# Substitutions in a minibinder against a Salmonella beta strand repeat protein

The target was an autotransporter-associated beta strand repeat-containing protein from Salmonella enterica, possibly a single domain of it.

Target sequence: VTITESATLALSQGTLDNNVTGGGQIVKTGNDELIVTGDNTYSGGTTITGGTLTADYADSLGTGVIANSGVLQVGEGELENTLSGSGSLVKTGTGELTLGGDNTYSGGTTIDDGVLIAANVNALGGGDVDNAGTLKLDAEGEFNLANVTTQSGATTELAKGTTLNA

Starting minibinder sequence: NEFDYSGYPEFEQKVIKEAGDILDDLAEVFGISPEELEIEEFEFESENLAIAYFRNGMTAYIVIDKDENGDLKNVYLVLYNPGETFDYQ

Modelled complex:
Amino acid sequence: VTITESATLALSQGTLDNNVTGGGQIVKTGNDELIVTGDNTYSGGTTITGGTLTADYADSLGTGVIANSGVLQVGEGELENTLSGSGSLVKTGTGELTLGGDNTYSGGTTIDDGVLIAANVNALGGGDVDNAGTLKLDAEGEFNLANVTTQSGATTELAKGTTLNA
Amino acid sequence: NEFDYSGYPEFEQKVIKEAGDILDDLAEVFGISPEELEIEEFEFESENLAIAYFRNGMTAYIVIDKDENGDLKNVYLVLYNPGETFDYQ
Repeated sequence: VTITESATLALSQGTLDNNVTGGGQIVKTGNDELIVTGDNTYSGGTTITGGTLTADYADSLGTGVIANSGVLQVGEGELENTLSGSGSLVKTGTGELTLGGDNTYSGGTTIDDGVLIAANVNALGGGDVDNAGTLKLDAEGEFNLANVTTQSGATTELAKGTTLNA
Repeated sequence: NEFDYSGYPEFEQKVIKEAGDILDDLAEVFGISPEELEIEEFEFESENLAIAYFRNGMTAYIVIDKDENGDLKNVYLVLYNPGETFDYQ
């Protein structure tokens, strides 16, 4: 499926297993769960109005800004998109997710399992962090985070040259 | 969306209703009045594809996914500006 720069692909629930390409955007509507599984290269960005958008692999989320007013749930890969909005991010699964974006989302971050690497000092946005897996703060500079809760058996690591101000 | 679809068969009514619900949410996302995305005409091109036409000259291609029982499983739409077309294959 190819969507042009001015086109919008919209849906509220189910599984989108198409490979979506082109300059257009995806809008997840409603309060249900949408699962995206394709290798998606669309560049117009993603809007989540509510509910949950689930991607086991970051490659399913295209390029461009992800404006999230619900829950963005990602398993693994390199998520270089800029994440914004009032919604939250949930890291799921046992794999490794790298957040590279200069992010502003405020709904907080939950790590259920596996490894989350914050590769930008702003990668975790402005909300609380609830870590039940492994969080690695791996960007030169100062992370300014709200509350960081490291659950029993979980690990929060700071790379050399990293400062955490919580 | 206030498009009157009561004259359509029951399955088509479900498709039009689902599409209308998505369009109502899109109007809010775009920051435009609901009248901008009010369906003016709706036509079924096949069992898996419909087209909606709007008062503002935009169009939406509506892809219809059915489950193994032939019931409506999912609807997604691709909304285009006036004069643009979706290459559905």

All structures and binding outcomes described here are computed predictions, with no laboratory measurement behind them.

## Strand 4 and helix 1 of the binder

The first variant, V78N/L79W, altered neighboring residues in the binder's strand 4. V78 rested against target I3 and L9, while the backbone of binder L79 was hydrogen-bonded to that of target T8. Computed binding went down sharply, and the starting design remained the current lead. The variant could not be placed reliably on the target. A polar asparagine may have suited the hydrophobic patch poorly, or tryptophan may have been too bulky for the paired strands, but their effects could not be separated.

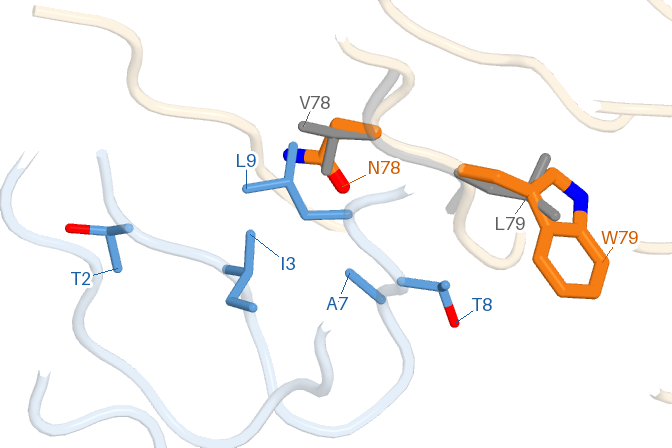
V78N/L79W is shown near target I3, T8 and L9, with old side chains in gray, new ones in orange and target residues in blue. Here and below, any dashes link polar atoms that lie close in one sampled model; only those that persist from model to model count as bonds in the text.

In helix 1, V29H replaced a valine that touched target T47. Predicted binding was essentially unchanged, and the substitution was not kept. The histidine reached target T47 and T49, binder D25 gained a hydrogen bond to target T49, and binder F30 shifted from target T8 to V27 and T47. Binder E18 and L77, however, lost their side-chain contacts with target S12 and A10, so gains and losses may have cancelled.

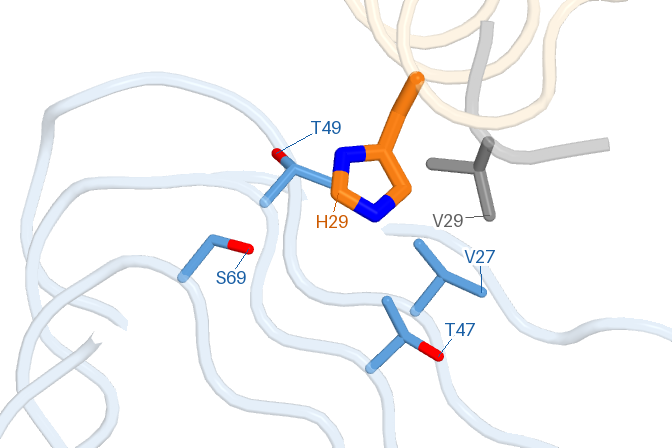
V29H is shown with target V27, T47, T49 and S69.

## Around the loop after strand 4

Binder N81, in the loop following the strand, only grazed target S6. With N81S, computed binding stayed about level, leaving the current lead in place. Serine made the same marginal contact, suggesting that one small polar side chain served about as well as another.

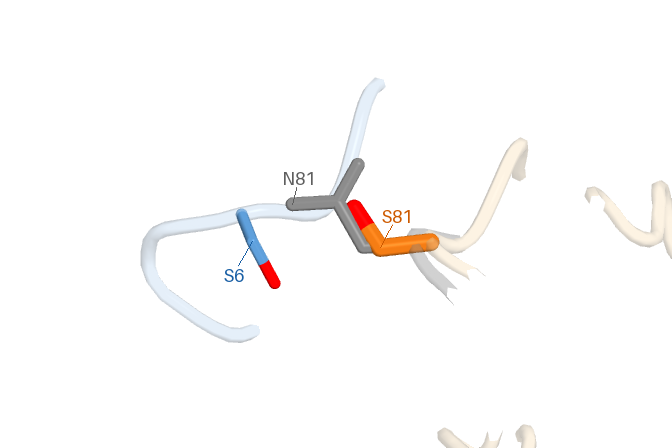
N81S is shown beside target S6.

N81P exchanged the same asparagine, with its faint contact to target S6, for proline. The predicted effect was positive, and this variant became the current lead. Proline sat against S6 more fully than asparagine or serine had. Its ring probably supplied a better contact surface, and by restricting the backbone it may also have steadied the loop.

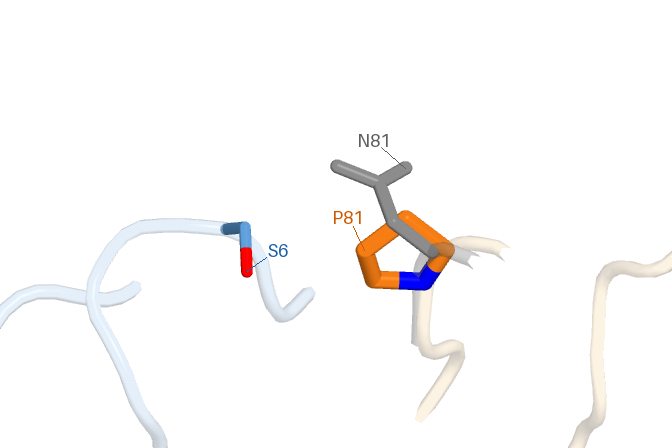
N81P is shown beside target S6.

L79Y/F86Y placed tyrosines at binder L79, whose backbone paired with target T8, and at loop residue F86, which lay against target V1. Predicted binding was reduced, and neither was retained. The backbone bond survived, but Y86 had no persistent partner, binder V78 lost target L9, and binder E84 lost a hydrogen bond to target T4. The added hydroxyl at position 86 may have disfavored a nonpolar contact, or the ring at 79 may have disturbed the strand.

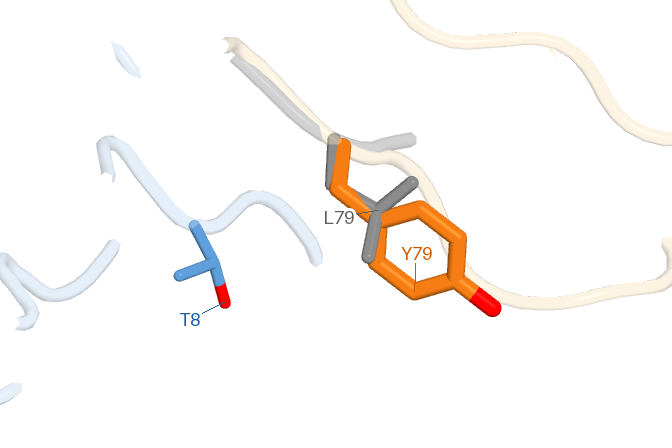
L79Y is shown with target T8.

## Side chains along the strand and helix

V75E introduced a negative charge into strand 4, where the valine had only brushed target L11. Computed binding went up, and V75E joined N81P in the current lead. The glutamate was just as marginally in touch with L11, so the contacts did not explain the gain.

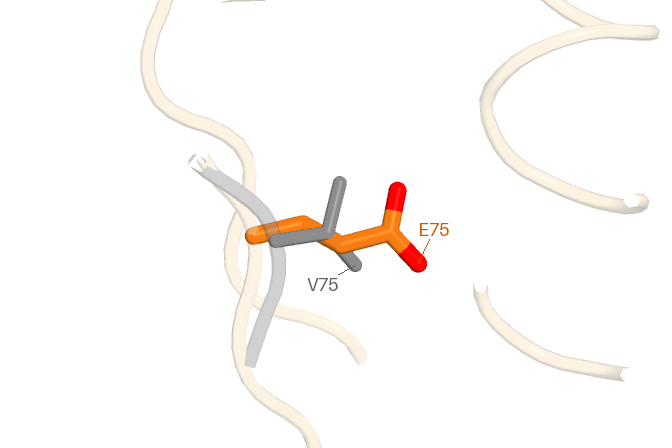
V75E is shown with no target residue close enough to be drawn.

Y76N/Y80D replaced two strand tyrosines with smaller polar residues. Binder Y76 had covered target L9, L11 and L16, and binder Y80 had leaned on target A7. The predicted effect was strongly negative, so the current lead stood. N76 still met L9 and L11 but fell short of L16, and D80 scarcely reached A7. Binder I22 and L77 also lost their packing against target A10, as did binder V78 against target L9. Poorer coverage of a hydrophobic surface was the likely cause, although neither substitution was tested alone.

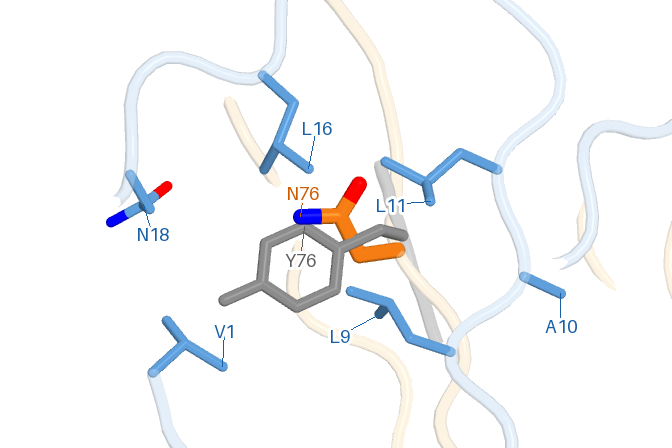
Y76N is shown among target residues including L9, L11 and L16.

L26G removed a helix side chain that nestled against target A10 and V27. Predicted binding was reduced, and the leucine stayed. Glycine made only a glancing contact with target T29. Binder V29 and F30 now met target V27, and F30 also met target A10, against which binder L77 no longer packed. These neighbors apparently could not make up for the leucine, and glycine may also have destabilized the helix.

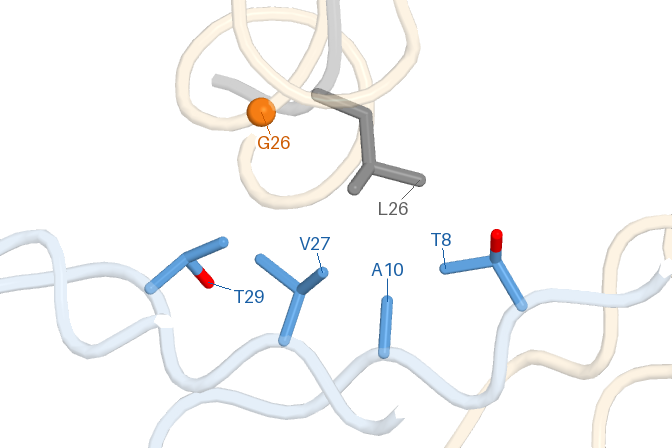
L26G is shown with target T8, A10, V27 and T29.

E2N/Y80L combined a change at binder E2, a loop residue with no lasting target contact, with another replacement of the tyrosine lying against target A7. Predicted binding was improved, and both substitutions entered the current lead. N2 stayed out of the interface, L80 preserved the contact with A7, and binder E84 gained a hydrogen bond to target S6. A compact nonpolar leucine plausibly suited the small alanine and let the adjacent loop settle, but a contribution from E2N could not be excluded.

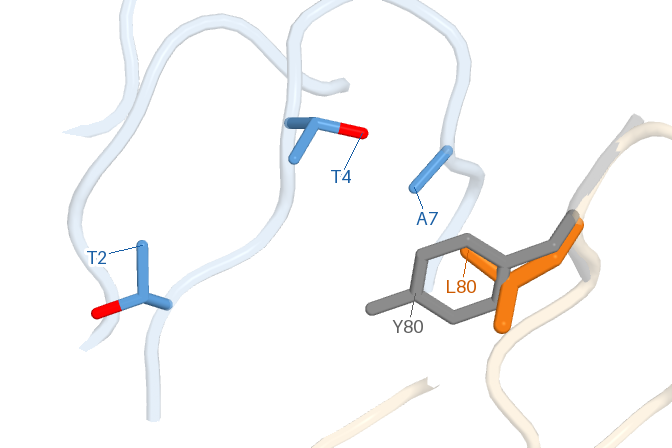
Y80L is shown with target T2, T4 and A7.

L26R/L77F changed two binder leucines that converged on target A10. L26 also touched target V27, and L77 shared a backbone hydrogen bond with A10. Computed binding went down steeply, and the variant was set aside. No trustworthy bound arrangement emerged, so its contacts were unknown. A long charged arginine and a larger aromatic ring may have been hard to accommodate where helix and strand met the target.

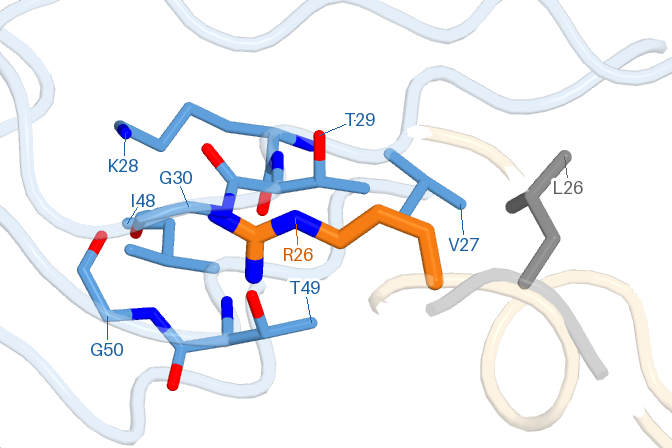
L26R is shown laid onto the current lead's pose, near target residues including V27, K28, T29 and T49.

## Polar contacts and the paired strand

E18A/F54A shortened binder E18, a helix residue hydrogen-bonded to target S12, and binder F54, a strand 2 residue without a regular target partner. The predicted effect was roughly neutral, and the current lead was retained. Neither alanine engaged the target, and binder E84 lost its hydrogen bond to target T4. These polar bonds seemed to add little, as is common when water can replace a partner.

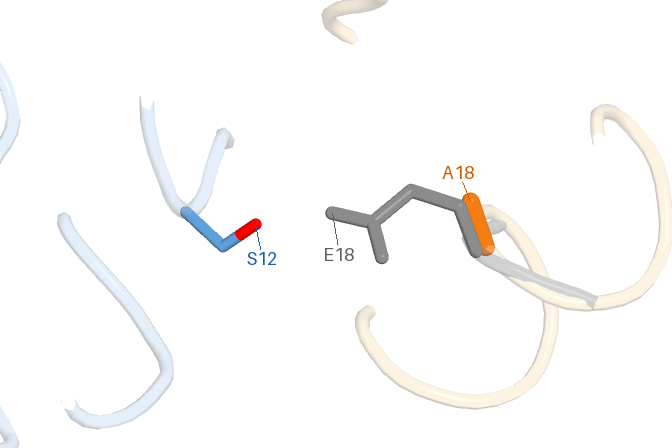
E18A is shown beside target S12.

L79F changed only the binder leucine whose backbone bonded to target T8. Predicted binding was reduced, and the substitution was dropped. That bond persisted, and binder V29 gained contact with target V27, but binder L77 lost its packing against target A10, and binder V78 parted from target I3 and L9. The aromatic ring probably shifted the strand. A residue that meets the target through its backbone can thus still matter through its side chain.

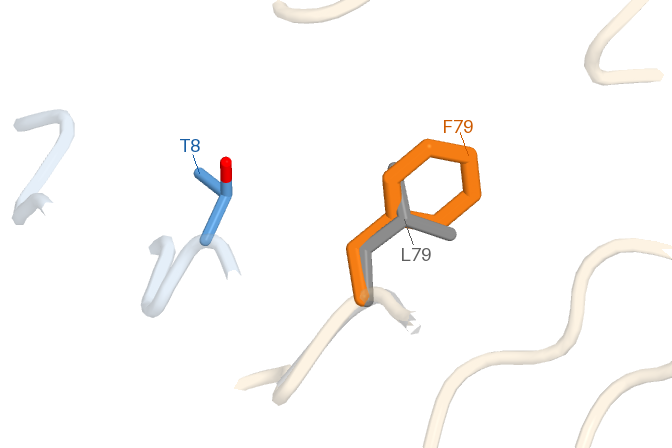
L79F is shown with target T8.

In the helix, I22Q put a polar amide in place of an isoleucine that contacted target A10. Computed binding held about steady, and the current lead did not change. Glutamine lay against target L11 and T29 and hydrogen-bonded to the latter. The backbone of binder K73 gained a bond to target Q13, while binder V78 lost target I3. The new interactions may have roughly repaid the lost nonpolar ones.

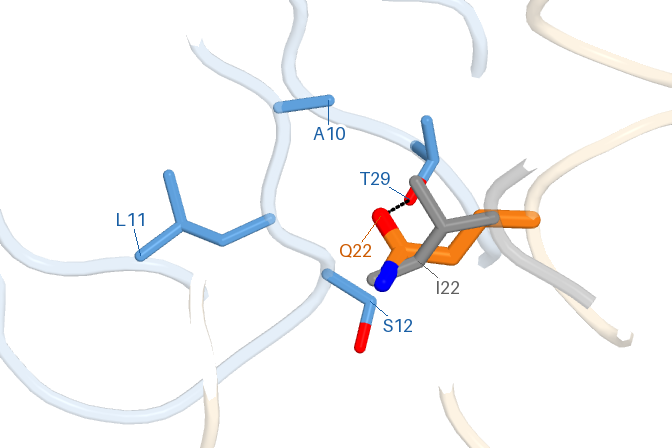
I22Q is shown with target A10, L11, S12 and T29.

G20A/E47D altered a helix glycine and a loop glutamate of the binder, neither in sustained contact with the target. Predicted binding was practically unchanged, and the pair was not carried forward. The new residues also stayed clear of the target, and any helix stabilization by alanine brought no evident benefit.

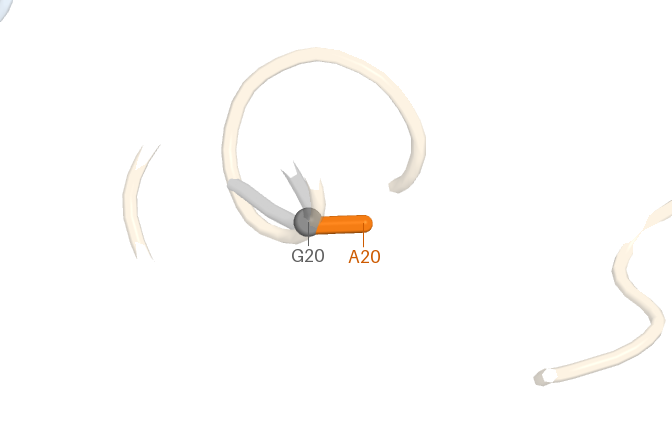
G20A is shown with no target residue near enough to appear.

E18P/L79I replaced the helix glutamate bonded to target S12 and the strand leucine paired with target T8. A large negative effect was predicted, and both substitutions were discarded. I79 kept the backbone bond, whereas P18 had no stable target contact. Binder I22 and L77 lost their packing against target A10, and binder Y76 lost target L16. In exchange, binder D25 hydrogen-bonded to target T49, binder V29 met target V27, and binder K73 formed a salt bridge with target D17. Because alanine had been tolerated at position 18, helix distortion by proline seemed a likelier cause than the missing S12 bond, though the branched isoleucine may also have contributed.

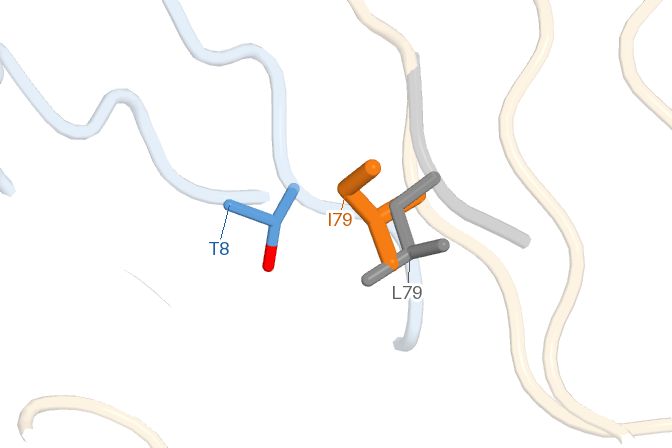
L79I is shown with target T8.

N74G removed a strand 4 side chain that hydrogen-bonded to the backbone of target T15. Computed binding remained much the same, and the current lead kept its asparagine. Glycine only skimmed target Q13, which suggested that the bond to T15 was dispensable.

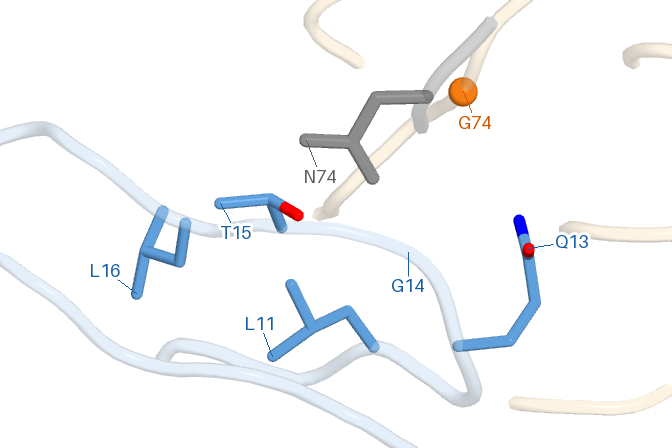
N74G is shown with target L11, Q13, G14, T15 and L16.

## The interface as a whole

The best design overall carried E2N/V75E/Y80L/N81P. Its predicted binding was greatly improved over that of the starting design, and its interface was modelled with confidence.

Final minibinder sequence: NNFDYSGYPEFEQKVIKEAGDILDDLAEVFGISPEELEIEEFEFESENLAIAYFRNGMTAYIVIDKDENGDLKNEYLVLLPPGETFDYQ

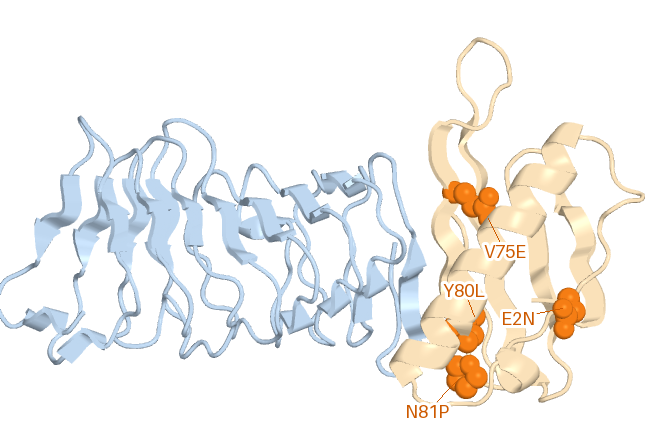
The final complex is shown with the target in pale blue, the binder in pale orange and the side chains that differ from the start as orange spheres.

The predictions favored a binder whose strand 4 paired with the backbone of target T8 and A10 through L79 and L77, with largely nonpolar side chains around that pairing. Binder Y76 spread a large ring over target L9, L11 and L16, V78 covered target I3 and L9, and L26 reached from the helix to target A10 and V27. At the strand's end and beyond, the favored design had leucine at 80 against target A7, proline at 81 against target S6 and phenylalanine at 86 against target V1. Single substitutions supported leucine at 26 and 79, proline at 81 and, for unexplained reasons, glutamate at 75. The other preferences rested on paired changes.

Side-chain hydrogen bonds from binder positions 18 and 74 appeared to matter little, and positions 22 and 29 tolerated glutamine and histidine. The predictions disfavored glycine at 26 and an aromatic ring at 79. With the caution due to paired changes, they also argued against small polar residues at 76, 78 and 80, arginine at 26, extra bulk at 77, isoleucine at 79, tyrosine at 86 and proline at helix position 18.